Side-chain swaps in a minibinder against an ASCH domain-containing protein

The target is an ASCH domain-containing protein from Pseudomonadota.

Target sequence: MLKYHGINHKGHTMKYQALSILKPAVDLILDGKKNIEIRSWLPPEIPMKNVVIVQNQKYLSSDEDIDDGIALAIVDFTEFKIWTKNDYNDSDPSIRLGRTWKEGYFTWKIENIRRLTKPIRCKAMKGIYQLDLNDIELV

Starting binder sequence: DPEDNGDPEYFARIAEVLAKLLEKYPGLSAEDLSNWAVAVLMKLQRDFIAGDPAFEKLYNLIMQ

Predicted starting complex, target first:
Amino acid sequence: MLKYHGINHKGHTMKYQALSILKPAVDLILDGKKNIEIRSWLPPEIPMKNVVIVQNQKYLSSDEDIDDGIALAIVDFTEFKIWTKNDYNDSDPSIRLGRTWKEGYFTWKIENIRRLTKPIRCKAMKGIYQLDLNDIELV
Amino acid sequence: DPEDNGDPEYFARIAEVLAKLLEKYPGLSAEDLSNWAVAVLMKLQRDFIAGDPAFEKLYNLIMQ
Repeated sequence: MLKYHGINHKGHTMKYQALSILKPAVDLILDGKKNIEIRSWLPPEIPMKNVVIVQNQKYLSSDEDIDDGIALAIVDFTEFKIWTKNDYNDSDPSIRLGRTWKEGYFTWKIENIRRLTKPIRCKAMKGIYQLDLNDIELV
Repeated sequence: DPEDNGDPEYFARIAEVLAKLLEKYPGLSAEDLSNWAVAVLMKLQRDFIAGDPAFEKLYNLIMQ
């Protein structure tokens, strides 16, 4: 029996949840150097499996903002916790990316990173959105 | 954190809720607090996004 959950076996457009991440955070994540996302919001349901990571170029501030994006990988977000001052103080400064600690943020633990063999151009949008992709191949 | 994509009004309200919860439960580990508080915060977020008056009821209950 073949499994078809969330990944198209062949030939059809499949719907994915997607999240946009800028450089250099996206690079740190894909290189395994950064295993969390830090956001001031939580997804509508947890955990989130099979989320497409879209690299984009510019800050997206409103719901109408659209950027050019590149789908690079599929990940799972498995644990969601309050981001504490101790978490910040214990973190490696090289992955802080200029961020200082503030109350009101959550960590989203990233697991099961699966790179696409061929990056796919797409639209990048704010928040968690739906992305229609064809013929994904994973490394 | 502008890339964060958060709603500034929602963020301000949630930062107050988190500060209040940490004040109310000083004996809990951050992990234990996170486990149950995340579910409450997800409900607040859903109600806020939907414009549901339940947001204000739950917010006010927490902030008492």

All structures and effects on binding described here are computed, not measured.

Step 1. M42F ranks lower than the starting binder, which remains the parent sequence, the best design so far. In helix 2, binder M42 lies against target L42, E45 and I46. The phenylalanine variant has no reliably modelled pose, but one possibility is that this patch accommodates a flexible chain more readily than a rigid ring.

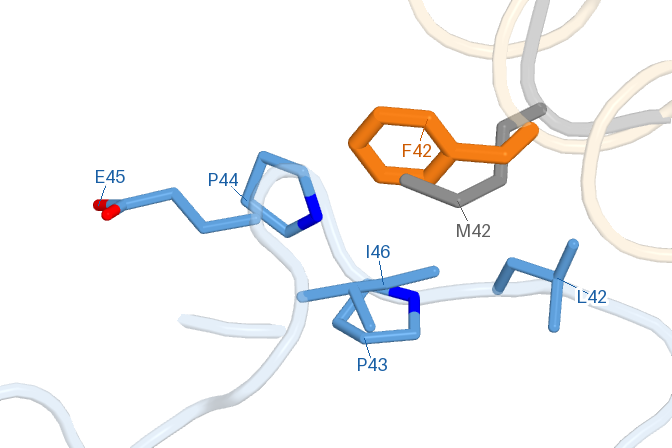
M42F beside target L42, E45 and I46, with the old side chain in gray, the new one in orange and target residues in blue. Throughout, dashed lines are the polar contacts of just the one model drawn; the text follows the consensus of the predictions, so the two can differ.

Step 2. D1W+S34Y comes out behind in the prediction. In the parent sequence, loop residue D1 forms a salt bridge with target R99, while S34 in helix 2 hydrogen-bonds to the backbone of target I82. Both swaps replace a small polar group with a large aromatic one. The variant cannot be placed with confidence, and the effects of the swaps cannot be separated.

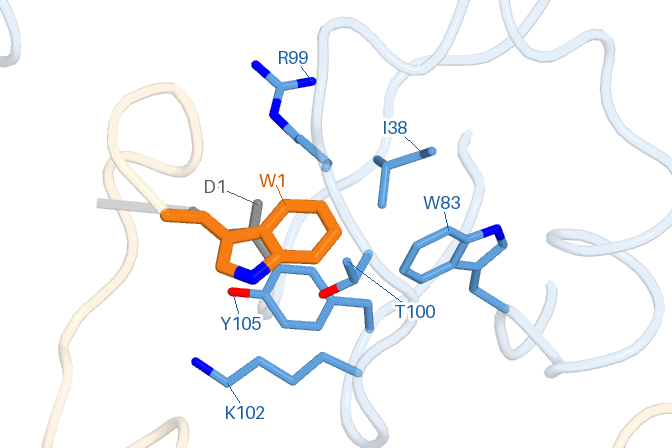
D1W with target I38, W83, R99 and Y105.

Step 3. L22K scores above the parent sequence and is carried forward. Leucine at this helix 1 position only grazes target E103, whereas lysine forms a salt bridge with it. Binder A15 also settles against target E103, although binder V38 loses contact with target L42. Pairing a positive charge with the acidic side chain probably accounts for the gain.

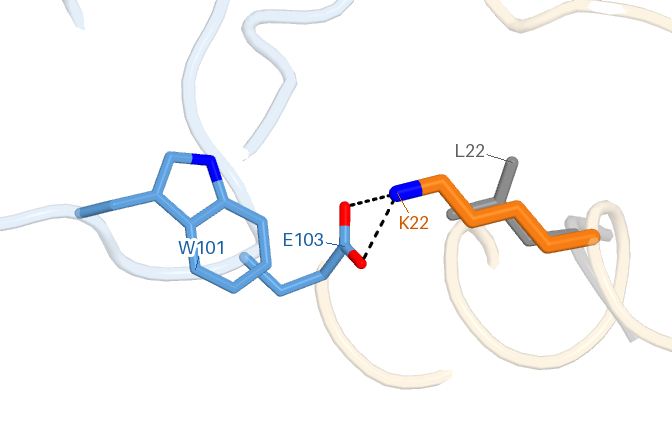
L22K with target W101 and E103.

Step 4. Q45F is predicted to bind far more weakly. Binder Q45, in helix 2, rests on target W41 and L42 and hydrogen-bonds to the backbone of the latter. No dependable pose emerges for the variant. A phenyl ring cannot form that bond and may also be too broad for the site.

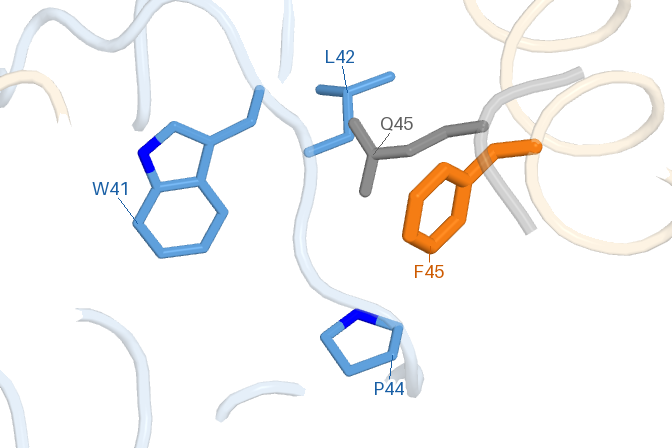
Q45F with target W41, L42 and P44.

Step 5. Q45V underperforms in silico by a wide margin. The short, branched valine hardly reaches target L42, giving up the glutamine's hydrogen bond and its contact with target W41. Binder F11 also parts from target G104 and Y105, and binder A15 from target E103, which suggests that the loosening spreads to helix 1.

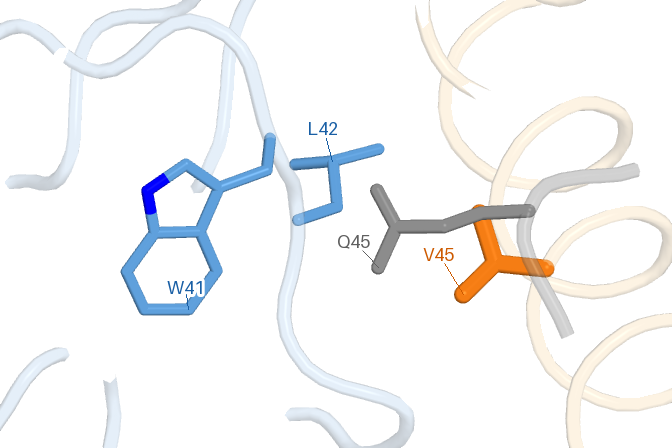
Q45V with target W41 and L42.

Step 6. Q45M ranks far lower than the parent sequence. Methionine has roughly the reach of glutamine but lacks the amide that bonds to the backbone of target L42. Its pose is uncertain, but the outcome implies that length and nonpolar surface are not enough here.

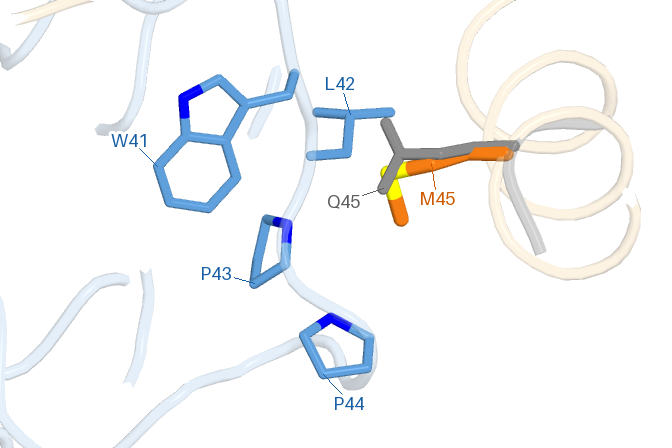
Q45M with target W41, L42, P43 and P44.

Step 7. P2M+N5L scores about level with the parent sequence, which is retained. In the binder's N-terminal loop, P2 only brushes target Y59, while M2 lies against target I38, W83, R99 and Y105 and makes a main-chain hydrogen bond with the I38 backbone. Binder N5 hydrogen-bonds to target R39 and contacts Y59 and K126; L5 instead rests on target W41 and bonds through its backbone to K126. Binder D1 gains a salt bridge with target K34 and a backbone hydrogen bond to target E37, but also sits near the negative charge of E37. The gains and losses appear to cancel.

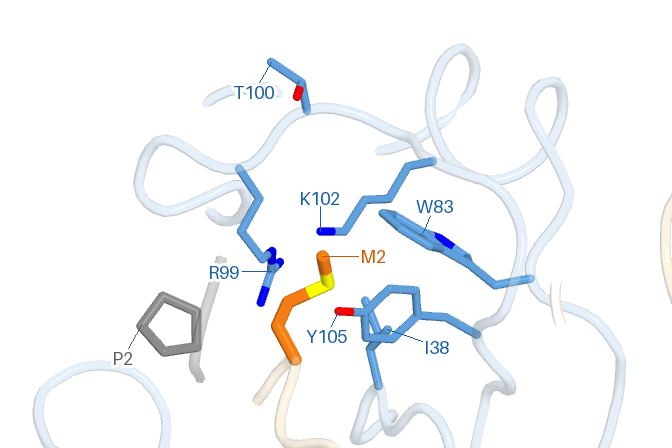
P2M with target I38, W83, R99 and Y105, the old binder overlaid on the new pose.

Step 8. S34F comes out far behind in the prediction. Binder S34 sits against target K81, close enough to hydrogen-bond to the backbone of target I82. Phenylalanine removes the hydroxyl and adds considerable bulk. Crowding against this target strand is plausible, though there is no trustworthy pose to confirm it.

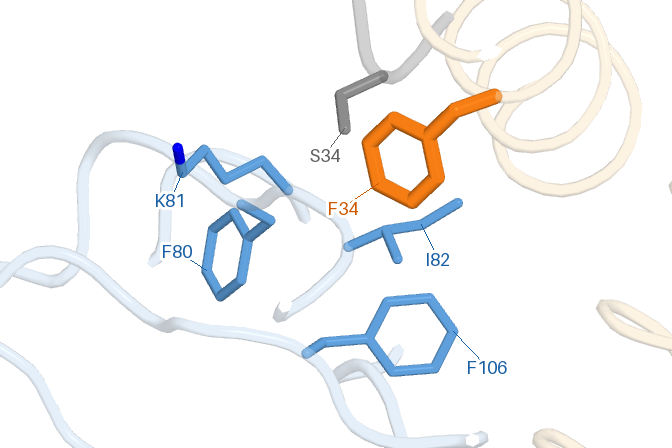
S34F with target F80, K81, I82 and F106.

Step 9. I14L scores far below the parent sequence. Binder I14, in helix 1, lightly touches target G104 and F106, while leucine makes only a glancing contact with target S40. Binder A15 and L18 lose their contacts with target E103 and G104, respectively, and binder V38 gains one with target F106. The altered branching may change how helix 1 sits, but these modest shifts do not fully explain so large a drop.

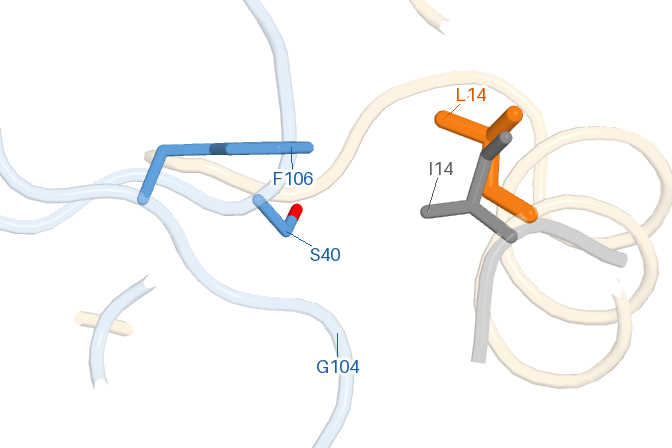
I14L with target S40, G104 and F106.

Step 10. E31T+Q45A is predicted to bind much more weakly. Binder E31, in helix 2, forms a salt bridge with target K81 that neutral threonine cannot reproduce. Alanine lacks both the reach and the amide with which binder Q45 engages target W41 and L42. The complex is not modelled with confidence, and either swap or both could be responsible.

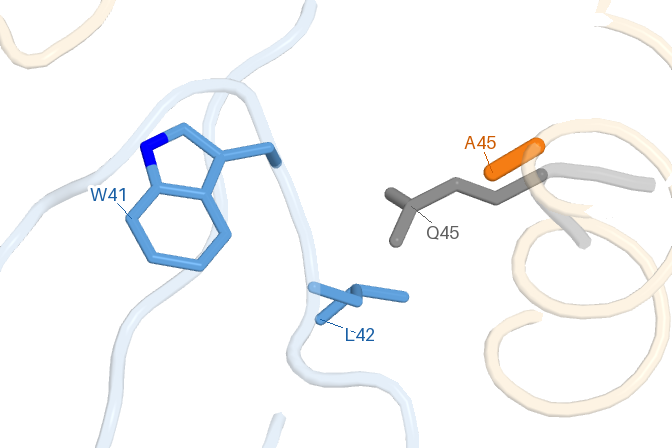
Q45A with target W41 and L42.

Step 11. A15H ranks lower than the parent sequence. Alanine in helix 1 lies against target E103, and histidine keeps that contact while adding a hydrogen bond to the E103 backbone. The backbone of binder D4 also gains a bond to target R39, and binder V38 meets target L42. These added contacts do not explain the decline.

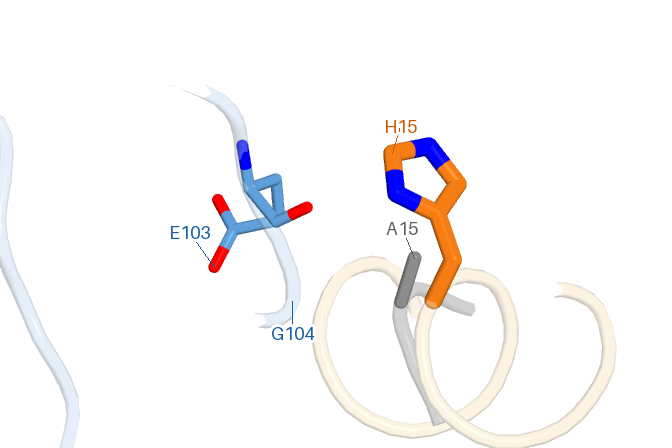
A15H with target E103 and G104.

Step 12. D4S underperforms in silico. Binder D4 hydrogen-bonds to both the backbone and the side chain of target S40 and lies against target Y105. Serine only skims target S40 and W41, presumably because it is too short to stand in for the carboxylate. New contacts from binder D1 to target Y59 and Y105 evidently do not compensate.

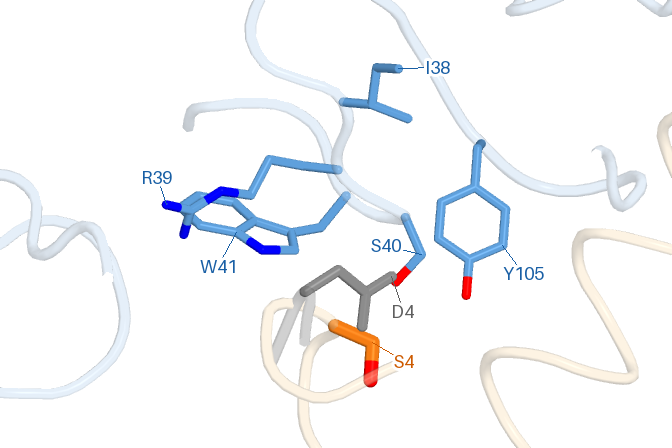
D4S with target R39, S40, W41 and Y105.

Step 13. L18V comes out ahead in the prediction and joins L22K in the parent sequence. Leucine in helix 1 contacts target I82, E103 and G104, and valine retains I82 and E103. Elsewhere, binder K22 and E31 lie more closely against target E103 and K81, respectively, and the backbone of binder D4 bonds to target R39. The smaller hydrophobic side chain may let its neighbours seat more snugly.

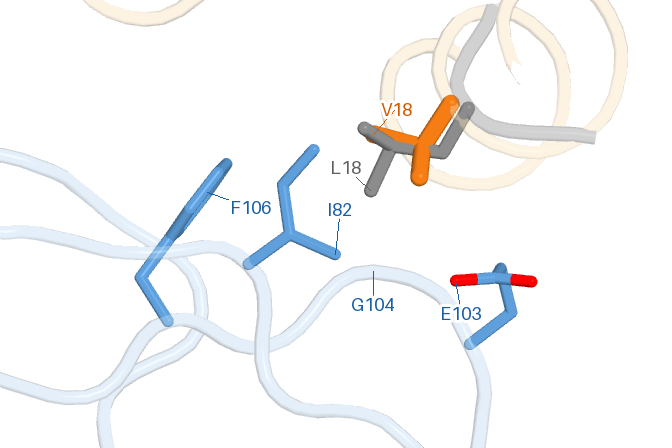
L18V with target I82, E103, G104 and F106.

Step 14. E3Y+F11A is predicted to bind more tightly, and both swaps are kept. Binder E3 touches target L22 but places its negative charge near target E37. Tyrosine removes that charge, spreads over target L22, P24, A25 and L97, and bonds through its backbone to target R39. In helix 1, binder F11 contacts target S40 and the loop from K102 to Y105, whereas alanine keeps only a faint touch on S40. The tyrosine's fit to a nonpolar patch could outweigh that loss, but neither swap is tested alone.

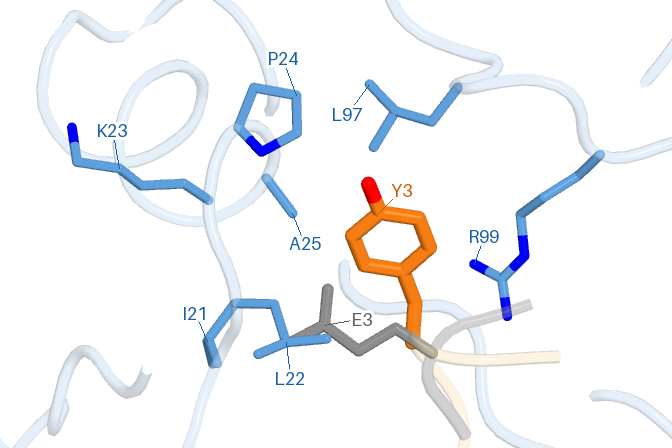
E3Y with target L22, P24, A25 and L97.

Step 15. D4M+L33H ranks much lower. In the parent sequence, D4 hydrogen-bonds to target S40 and, through its backbone, to target R39 and W41, while L33 in helix 2 rests on target I82. Neither replacement holds a stable contact. The binder shifts, and its Y3 leaves target L22, P24 and A25. Loss of the aspartate's polar network may contribute, in keeping with step 12, although the histidine's share is unknown.

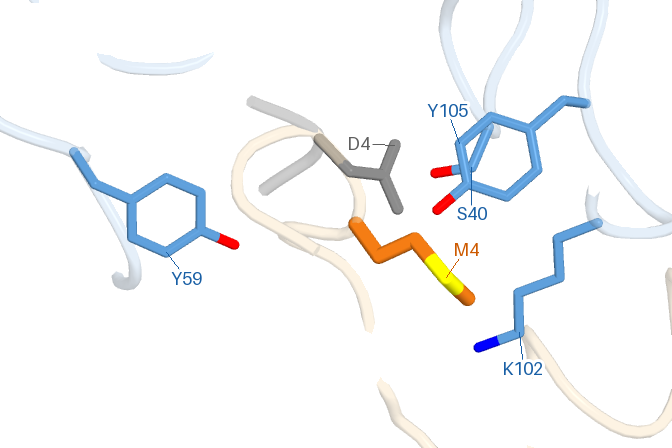
D4M with target S40, Y59, K102 and Y105, the old binder overlaid on the new pose.

Step 16. E31K falls far behind in the prediction. Binder E31 lies against target K81 and pairs with its charge, whereas lysine finds no lasting partner. Binder Y3 also loses contact with target P24. The charge reversal probably turns an attraction to target K81 into a repulsion.

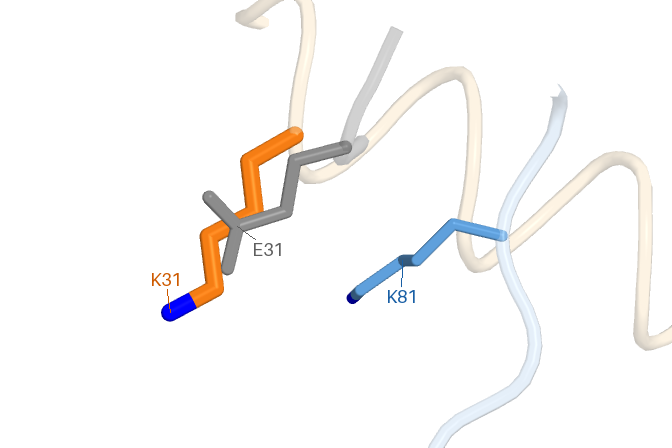
E31K with target K81.

Step 17. L41A outperforms the parent sequence in silico and is carried forward. Alanine in helix 2 still contacts target F106, as leucine does. Binder S34 and A37 now nestle against target I82, and binder V18 reaches target G104. In exchange, binder E31 loses its salt bridge with target K81, binder S34 its contact with K81, and binder L33 its contact with target I82. Less bulk may allow the helices to settle more closely on the target.

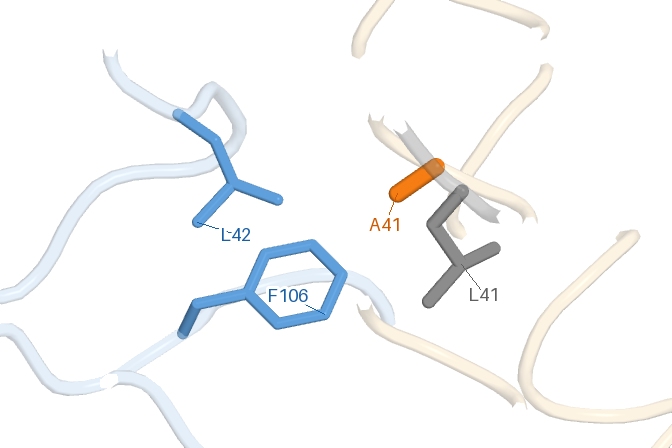
L41A with target L42 and F106.

Step 18. P2M+Q45S scores far below the parent sequence. Serine preserves the hydrogen bond from binder Q45 to the backbone of target L42, but not the close fit against target W41 and L42. Binder P2 rests on target Y59, while methionine only grazes target L22 and Y59. Binder D1, Y3 and V18 lose contacts with target Y105, R99 and G104, respectively, as binder N5, Y10 and V38 gain them with target Y59, W41 and K81. The hydrogen bond alone may be insufficient at position 45, though P2M could share the cost.

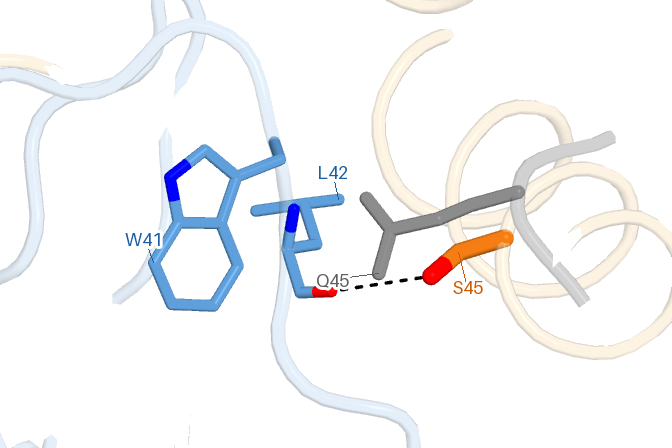
Q45S with target W41 and L42.

The best design overall is that of step 17, carrying E3Y+F11A+L18V+L22K+L41A. It ranks far higher than the starting binder, and its interface is predicted with confidence.

Final binder sequence: DPYDNGDPEYAARIAEVVAKLKEKYPGLSAEDLSNWAVAVAMKLQRDFIAGDPAFEKLYNLIMQ

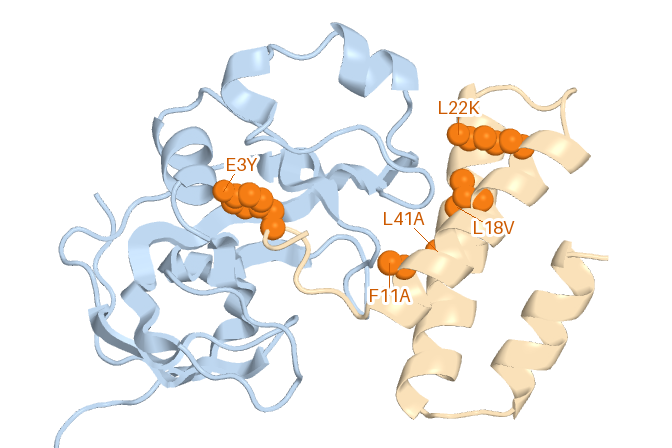
The whole final complex, with the target in pale blue, the binder in pale orange and the side chains that differ from the start as orange spheres.

In the binder's N-terminal loop, the predictions favor aspartate at position 4, hydrogen-bonded along target R39, S40 and W41. They also favor tyrosine at position 3, over the nonpolar patch around target L22 and P24, at least when paired with alanine at position 11. Binder D1 adds a salt bridge with target R99. In helix 1, the preferred residues are isoleucine at 14, alanine at 15, a compact valine at 18 and a lysine at 22 to pair with target E103.

In helix 2, the predictions favor a small polar serine at 34 against target I82, alanine at 41 over target F106, and a flexible methionine at 42 beside target L42 and I46. Glutamine at 45 combines a bond to the target backbone with a close fit on target W41 and L42, and every variant lacking it ranks far lower. The predictions argue against aromatic bulk at binder positions 34 and 42, leucine at 14, histidine at 15, loss of the aspartate at 4, and a positive charge at 31 facing target K81.